# Engineering an antibody Fv against Enterococcus faecalis VrlI

The target was the putative VrlI protein: MALEVIDFKSKKDRKVNSKKIPPLKAIEVAKRKNVSAATVTRWMKREIDPLPAKRNGGLVRIEVDDLEEWYERNFI

The starting antibody was: VH: EVQLVQSGAEVKKPGESLKISCKGSGYNFTIYKIGWVRQMPGKGLEWMGIIDLFDDFTRYSPSFQGQVTISADKSISTAYLQWSSLKASDTAMYYCARLLLEGRRYSDNEYWGQGTLVTVSS VL: QSVLTQPPSVSGAPGQRVTISCTGSSSLIGRRNRVHWYQQLPGTAPKLLIYGNNKRQSGVPDRFSGSKSGTSASLAITGLQSEDEADYYCQSNDRIQKTRVFGGGTKLTVL

Predicted starting complex, target first:
Amino acid sequence: MALEVIDFKSKKDRKVNSKKIPPLKAIEVAKRKNVSAATVTRWMKREIDPLPAKRNGGLVRIEVDDLEEWYERNFI
Amino acid sequence: EVQLVQSGAEVKKPGESLKISCKGSGYNFTIYKIGWVRQMPGKGLEWMGIIDLFDDFTRYSPSFQGQVTISADKSISTAYLQWSSLKASDTAMYYCARLLLEGRRYSDNEYWGQGTLVTVSS
Amino acid sequence: QSVLTQPPSVSGAPGQRVTISCTGSSSLIGRRNRVHWYQQLPGTAPKLLIYGNNKRQSGVPDRFSGSKSGTSASLAITGLQSEDEADYYCQSNDRIQKTRVFGGGTKLTVL
């Protein structure tokens, strides 16, 4: 219902849709997955299959869809 | 060539313990994950759980949590599936699989062992 | 609780196109879920054909293809050959139970 109204997560055609969830900061990933910020840093620095992230200066941005897909293939 | 070779067929009685093995060769064992799958006679595939060989992280399907133990000995490139007390309902084919690894530009294929038939009967 | 549903069987003649459906709840086949497809030839271990909805594993012929729409996924096989006779399973991840789930399987018969 209401929560779904803001959550158009489909990719291609929904890319033009203003309801895309904004990328997460590392601390927000930590809260979302109930892990420490240090753990998220280790995930981003893994030699094999690191958590996809974009860096802009000192800021880290992690797409929600990338996080969820990465988490599933690594922990499920 | 990448191979996963499983231990041979087992015939056991209820209440006995069992540890079956899955030996990987032809690749760097520790950078992949090994999954275990059960197939009961005449039935479909059932996911049992996973071990990440890099850090020994394990996760079990809810149906198998507390029923089996997944482990590995990295020094001999071998993963294990283990029961402390077998039941007749554990009669099945058990497969190990080296799970697909997605890289930056390509993916490393998923490979399966040949299966280990476990028969549990009085 | 979480179930992926496949038809029990499908059939086709050599050279024809067949499709195998896989349906489930939005927790299994939703926007974020990725669907994978396996082939199990008689007496052999399963083989991954399609991963991530529509990507072929290396070495899989391009006559095998996958797609996903809504809460449904489909495996298509064109140019059907006798060696395609096998059981086919879809697989996705249940995000809530944090486990992988296989469909019940579809027996493909080549006429």
């Amino acid at each position: 219902m209401a929560l779904e109204v803001i959550d158009f997560k489909s990719k291609k055609d929904r890319k033009v849709n203003s309801k895309k969830i904004p990328p997460l900061k590392a601390i927000e990933v930590a809260k979302r997955k109930n892990v420490s910020a240090a753990t998220v840093t280790r995930w981003m620095k893994r030699e094999i299959d690191p958590l996809p992230a974009k860096r802009n200066g000192g800021l880290v941005r992690i797409e929600v869809d990338d996080l969820e897909e990465w988490y599933e293939r690594n922990f499920i | 060539e990448v191979q996963l070779v499983q231990s041979g067929a087992e015939v056991k009685k209820p209440g006995e313990s069992l540890k079956i093995s899955c030996k990987g060769s032809g690749y760097n064992f520790t950078i992949y994950k090994i999954g275990w799958v059960r197939q009961m006679p005449g039935k479909g595939l059932e996911w049992m759980g996973i071990i990440d060989l890099f850090d020994d992280f394990t996760r079990y399907s809810p149906s198998f949590q507390g029923q089996v133990t997944i482990s590995a000995d990295k020094s001999i490139s071998t993963a294990y599936l283990q029961w402390s007390s077998l039941k007749a309902s554990d009669t099945a084919m058990y497969y190990c699989a080296r799970l697909l690894l997605e890289g930056r530009r390509y993916s490393d294929n998923e490979y399966w062992g040949q299966g280990t038939l476990v028969t549990v009967s009085s | 609780q979480s179930v992926l549903t496949q038809p029990p069987s499908v059939s086709g003649a050599p050279g024809q196109r067949v499709t195998i459906s896989c349906t489930g709840s939005s927790s299994l086949i939703g926007r974020r879920n990725r669907v994978h497809w396996y082939q199990q030839l008689p007496g052999t271990a399963p083989k991954l054909l399609i991963y991530g909805n529509n990507k072929r594993q290396s070495g899989v012929p391009d006559r095998f293809s996958g797609s996903k729409s809504g809460t449904s996924a489909s495996l298509a096989i064109t140019g059907l050959q006798s060696e395609d006779e096998a059981d086919y399973y879809c697989q996705s991840n249940d995000r809530i139970q944090k486990t992988r789930v296989f469909g019940g399987g579809t027996k493909l018969t080549v006429l």

The site comprised target helix residues W43, D65, E69 and Y71 through F75, with loop residues R46 through D49 and the terminal I76. Antibody residues are marked HC (heavy chain) or LC (light chain) and numbered sequentially along each chain. All structures and outcomes were computed, and none was tested experimentally.

Each variant was compared with the reference, the best design so far. Initially this was the starting antibody, which had no reliable binding pose.

## 1. LC R34→K and LC R100→E

Combining LC R34→K in CDR-L1 with LC R100→E in CDR-L3 was predicted to weaken binding. The first mutation kept a positive charge and the second reversed one. Neither antibody could be placed reliably, so contacts offered no explanation.

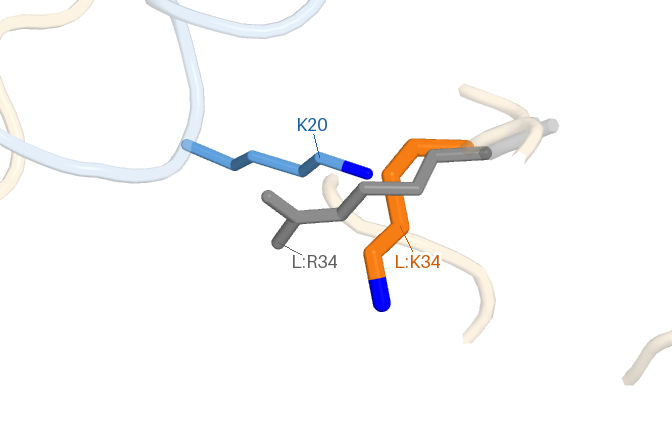
LC R34→K is overlaid near target K20, with the old side chain gray, the new one orange and the target blue. Only one of the repeated predictions is pictured each time, with dashes for its possible hydrogen bonds; a bond that most other predictions lack is treated as absent in the text.

## 2. LC R100→I

LC R100→I was expected to hurt. A branched hydrocarbon replaced a charged hydrogen-bond donor, but the pose remained uncertain and the cause unknown.

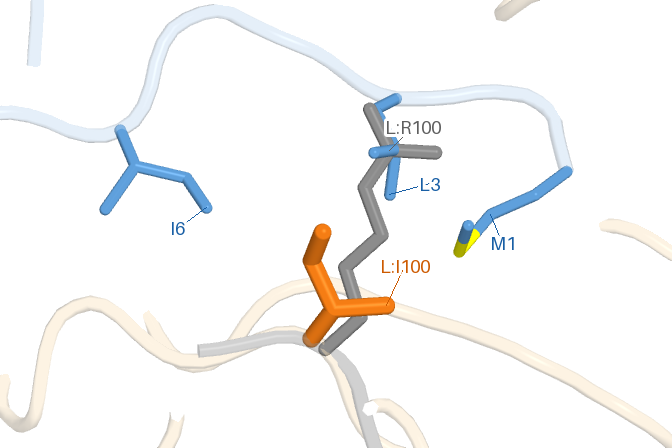
LC R100→I is overlaid near target M1, L3 and I6.

## 3. HC R59→K

The predicted effect of HC R59→K in CDR-H2 was negative. Lysine preserved the charge, suggesting that arginine's shape or hydrogen bonding mattered, although no dependable pose was available to show how.

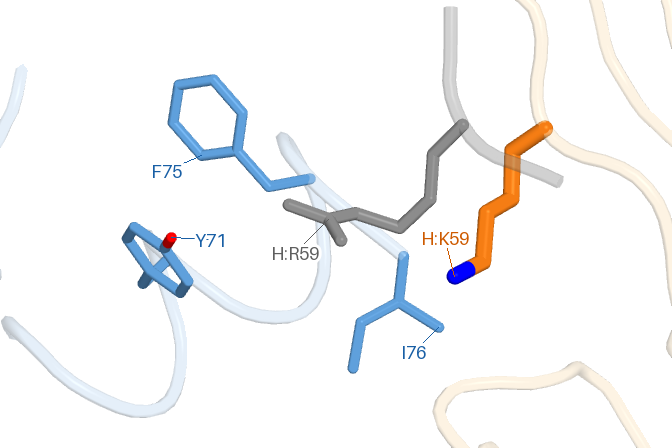
HC R59→K appears with target Y71, F75 and I76.

## 4. LC N93→L

LC N93→L in CDR-L3 was predicted to be damaging. It exchanged a polar amide for a similarly sized hydrophobic group. Contacts were again unresolved, and the starting antibody remained the reference.

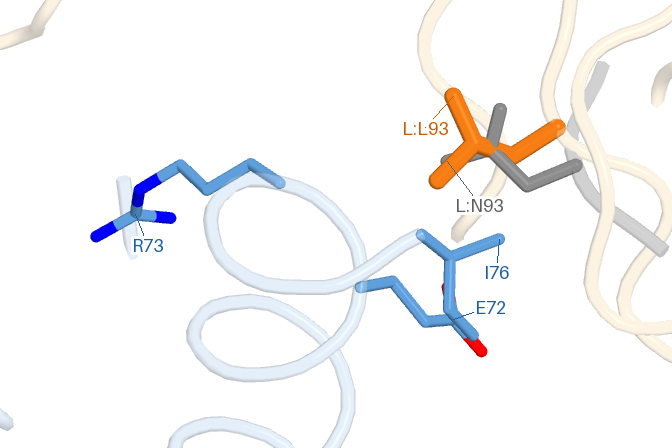
LC N93→L appears with target E72, R73 and I76.

## 5. HC K33→R and HC F54→Q

The variant carrying HC K33→R in CDR-H1 and HC F54→Q in CDR-H2 was predicted to bind more tightly and became the reference. A credible pose emerged. HC R33 hydrogen-bonded to the backbone of target R73 and to target N74, against which it also packed, while HC Q54 rested against target R46.

Arginine's guanidinium group can donate hydrogen bonds in several directions, which may have suited this end of the target helix. Because the mutations came together, neither could be credited alone.

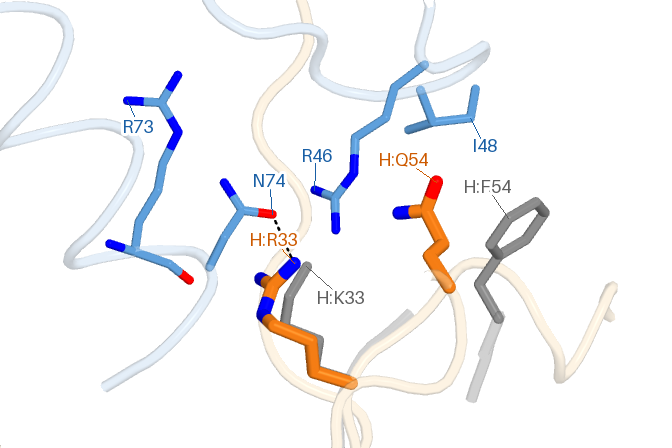
HC K33→R and HC F54→Q appear with target R46, I48, R73 and N74.

## 6. HC Q54→Y and LC K98→F

HC Q54→Y with LC K98→F in CDR-L3 was predicted to be tolerated, leaving the reference unchanged. Each aromatic ring kept its predecessor's partner: target R46 for HC Y54 and target I76 for LC F98. HC D55 gained a hydrogen bond to target W43 without evident benefit. These packing roles seemed open to quite different side chains.

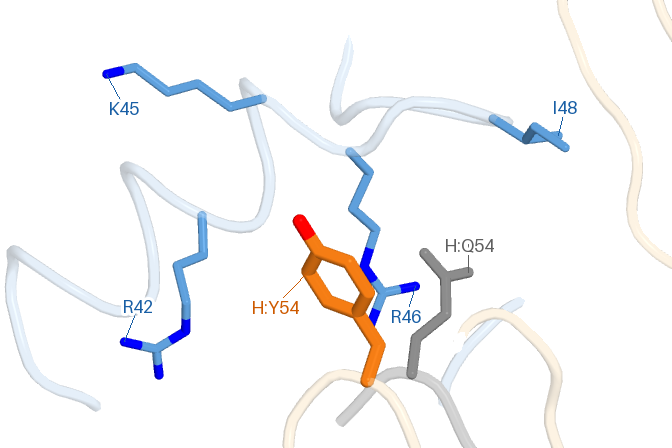
HC Q54→Y appears with target R42, K45, R46 and I48.

## 7. HC Q54→E and HC D55→E

Together, HC Q54→E and HC D55→E in CDR-H2 were expected to hurt. The pose shifted, and HC E54 only grazed target R46. HC E55 retained salt bridges to target R42 and R46 and packing against target F75, and added a hydrogen bond to target W43. However, HC D52 lost its salt bridge to target R46. Extra negative charge beside these arginines apparently did not ensure a better fit.

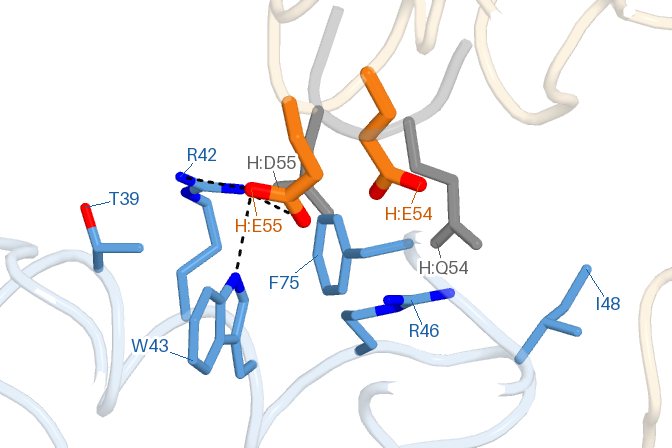
HC Q54→E and HC D55→E appear with target R42, W43, R46 and F75.

## 8. HC Q54→G and LC R100→W

With HC Q54→G and LC R100→W, the antibody was predicted to bind far more weakly. In the reference, HC Q54 lay against target R46 and LC R100 hydrogen-bonded to the backbone of target I76; the variant had no trustworthy pose. Glycine may have loosened its loop, or bulky tryptophan may have crowded the target's terminus.

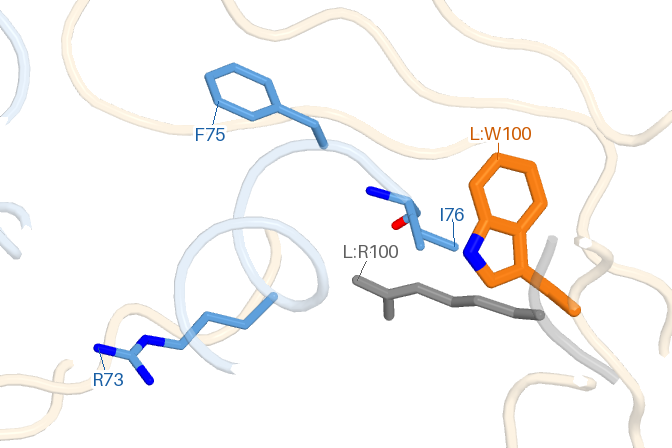
LC R100→W is superimposed on the reference pose beside target R73, F75 and I76.

## 9. HC R104→P

HC R104→P in CDR-H3 was predicted to be advantageous and was carried forward. The arginine had made no persistent target contact, and proline merely brushed target R73. The gains lay elsewhere: HC Y106 packed against target I48 and D49, and HC D55 hydrogen-bonded to target W43. Proline restricts backbone rotation, so it may have favored a loop shape suited to the site.

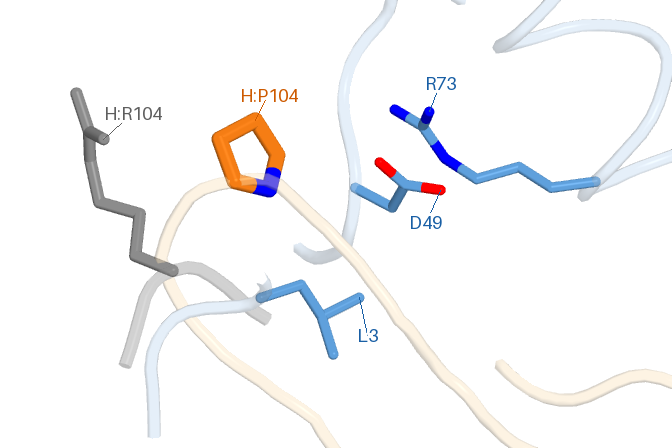
HC R104→P is overlaid near target L3, D49 and R73.

## 10. HC I31→Y and HC G103→A

The predicted effect of HC I31→Y in CDR-H1 with HC G103→A in CDR-H3 was positive, and both entered the reference. HC I31 had contacted target I48, whereas the larger tyrosine covered target E47 too. Alanine's methyl group turned a glancing contact with target D49 into packing.

Fuller coverage of this loop plausibly outweighed losing the hydrogen bond from HC D55 to target W43 and the contact between HC Y106 and target D49. Each mutation's share remained unknown.

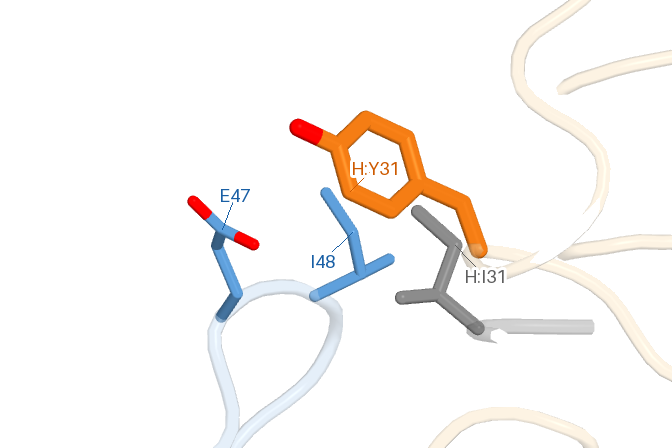
HC I31→Y appears with target E47 and I48.

## 11. HC D55→E

Alone, HC D55→E was predicted to be severely damaging. Like aspartate, glutamate paired with target R46 and lay against target F75. It even added a salt bridge to target R42 and a hydrogen bond to target W43.

Meanwhile, HC D52 lost its contacts with target R46 and F75, and HC Q54 lost its packing against target I48. One extra methylene group probably disturbed the fit of the surrounding loop, even as the mutated residue gained partners.

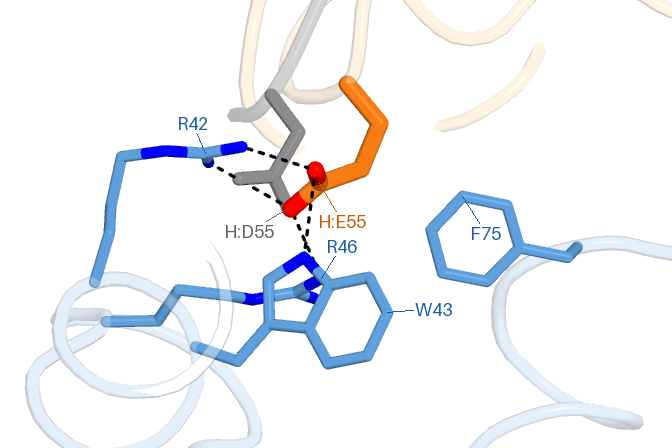
HC D55→E appears with target R42, W43, R46 and F75.

## 12. HC D55→E and LC R100→K

The variant pairing HC D55→E with LC R100→K was predicted to bind much more weakly. The CDR-H2 gains and losses of variant 11 recurred. LC K100 still packed against target I76 but lacked arginine's hydrogen bond to its backbone. Given variant 11, the glutamate alone could account for the decline.

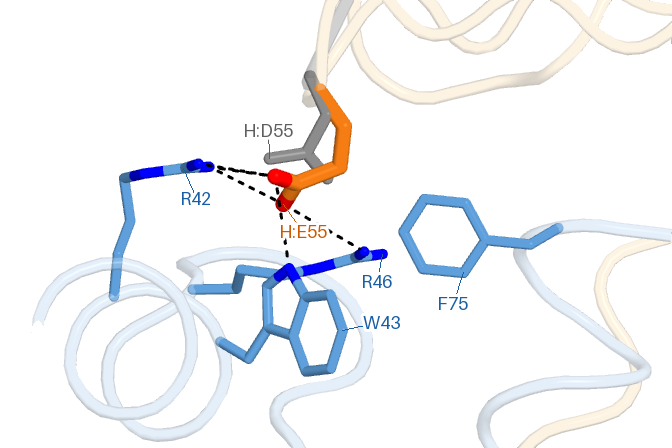
HC D55→E is overlaid near target R42, W43, R46 and F75.

## 13. LC T99→V and LC R100→K

The predicted effect of LC T99→V with LC R100→K was neutral, so the reference stood. Valine, like threonine, only skimmed target I76. Lysine again kept the packing but lost the hydrogen bond to the backbone of target I76. HC R33 gained one there, perhaps compensating.

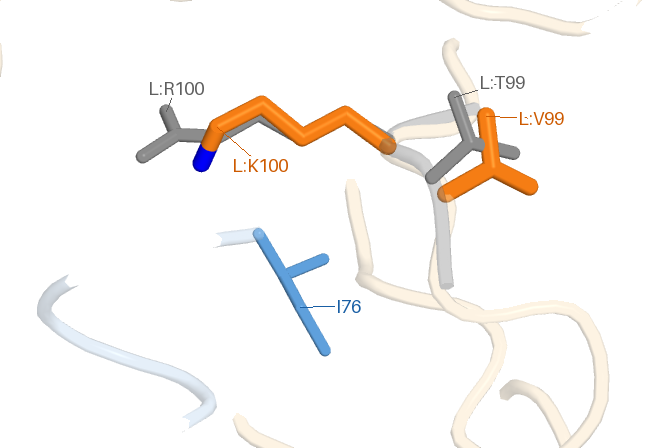
LC T99→V and LC R100→K are overlaid near target I76.

## 14. LC R32→V

LC R32→V in CDR-L1 was expected to hurt. Short, uncharged valine gave up a salt bridge to target D65 and scarcely reached target E72. The pose moved: HC R33 and HC R59 lost hydrogen bonds to the backbones of target R73 and F75, respectively, and HC D55 packed against target R42 instead of F75.

New contacts from HC E102 to target R73 and from the LC R34 backbone to target E72 apparently could not compensate. The salt bridge may have helped orient the whole antibody.

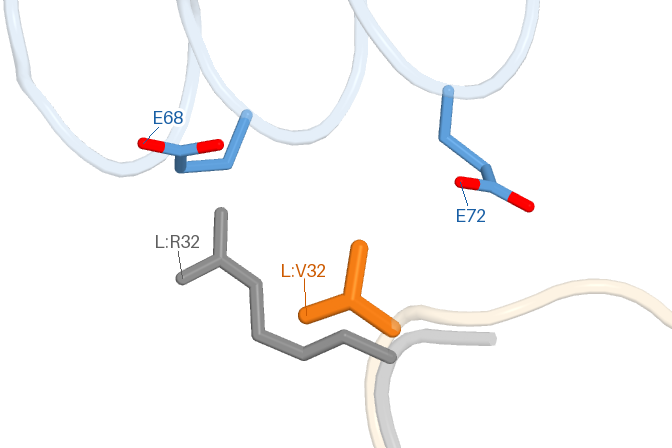
LC R32→V is overlaid near target E68 and E72.

## 15. HC D52→N

HC D52→N in CDR-H2 was predicted to be tolerated but was not adopted. The neutral amide stayed against target F75 and traded the salt bridge with target R46 for a hydrogen bond to the backbone of target N74. HC D55 gained packing against target R46, while HC R59 and HC L101 lost theirs against target I76 and I48, respectively. The HC D52 salt bridge thus seemed replaceable, so its loss alone probably did not explain the cost of HC D55→E.

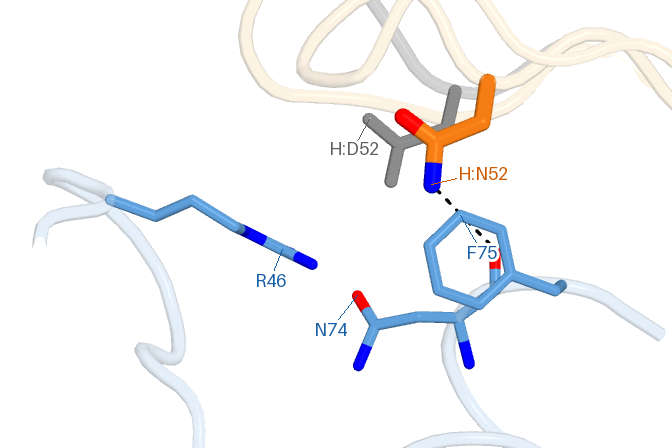
HC D52→N appears with target R46, N74 and F75.

## The resulting design and what the site favors

Variant 10 was best overall, carrying HC I31→Y, K33→R, F54→Q, G103→A and R104→P with an unchanged LC. It was predicted to bind far more tightly than the starting antibody, although confidence in its interface was moderate.

Its sequence was: VH: EVQLVQSGAEVKKPGESLKISCKGSGYNFTYYRIGWVRQMPGKGLEWMGIIDLQDDFTRYSPSFQGQVTISADKSISTAYLQWSSLKASDTAMYYCARLLLEAPRYSDNEYWGQGTLVTVSS VL: QSVLTQPPSVSGAPGQRVTISCTGSSSLIGRRNRVHWYQQLPGTAPKLLIYGNNKRQSGVPDRFSGSKSGTSASLAITGLQSEDEADYYCQSNDRIQKTRVFGGGTKLTVL

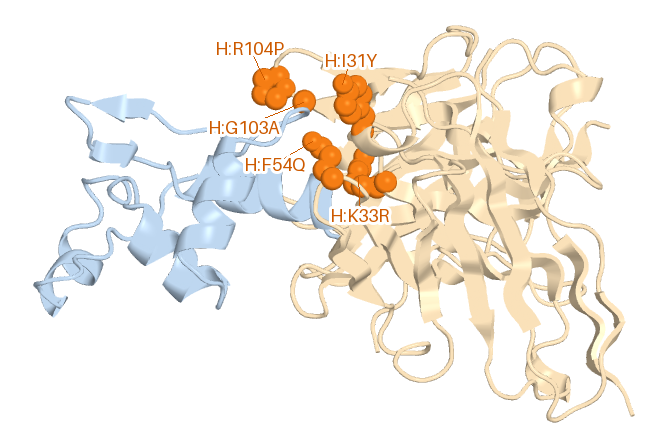
The final complex shows the target in pale blue, the antibody in pale orange and the mutated side chains as orange spheres.

The predictions favored covering target E47 through D49 with aromatic HC Y31, hydrophobic HC L101 and small HC A103, with HC P104 possibly shaping CDR-H3. Around target R46 and F75, they favored short, acidic HC D55, accepted aspartate or asparagine at HC 52, and allowed glutamine or tyrosine at HC 54.

At the target's C-terminal end, the favored design used HC R33, HC R59 and LC R100 to hydrogen-bond to the backbone, although lysine passed at LC 100 alongside LC V99. Target D65, E69 and E72 were paired with LC R32, R34 and R95, respectively, and polar LC N93 also hydrogen-bonded to target E72.

The predictions argued against lengthening HC D55 to glutamate, replacing HC R59 with lysine, or placing hydrophobic side chains at LC 32, LC 93 or LC 100.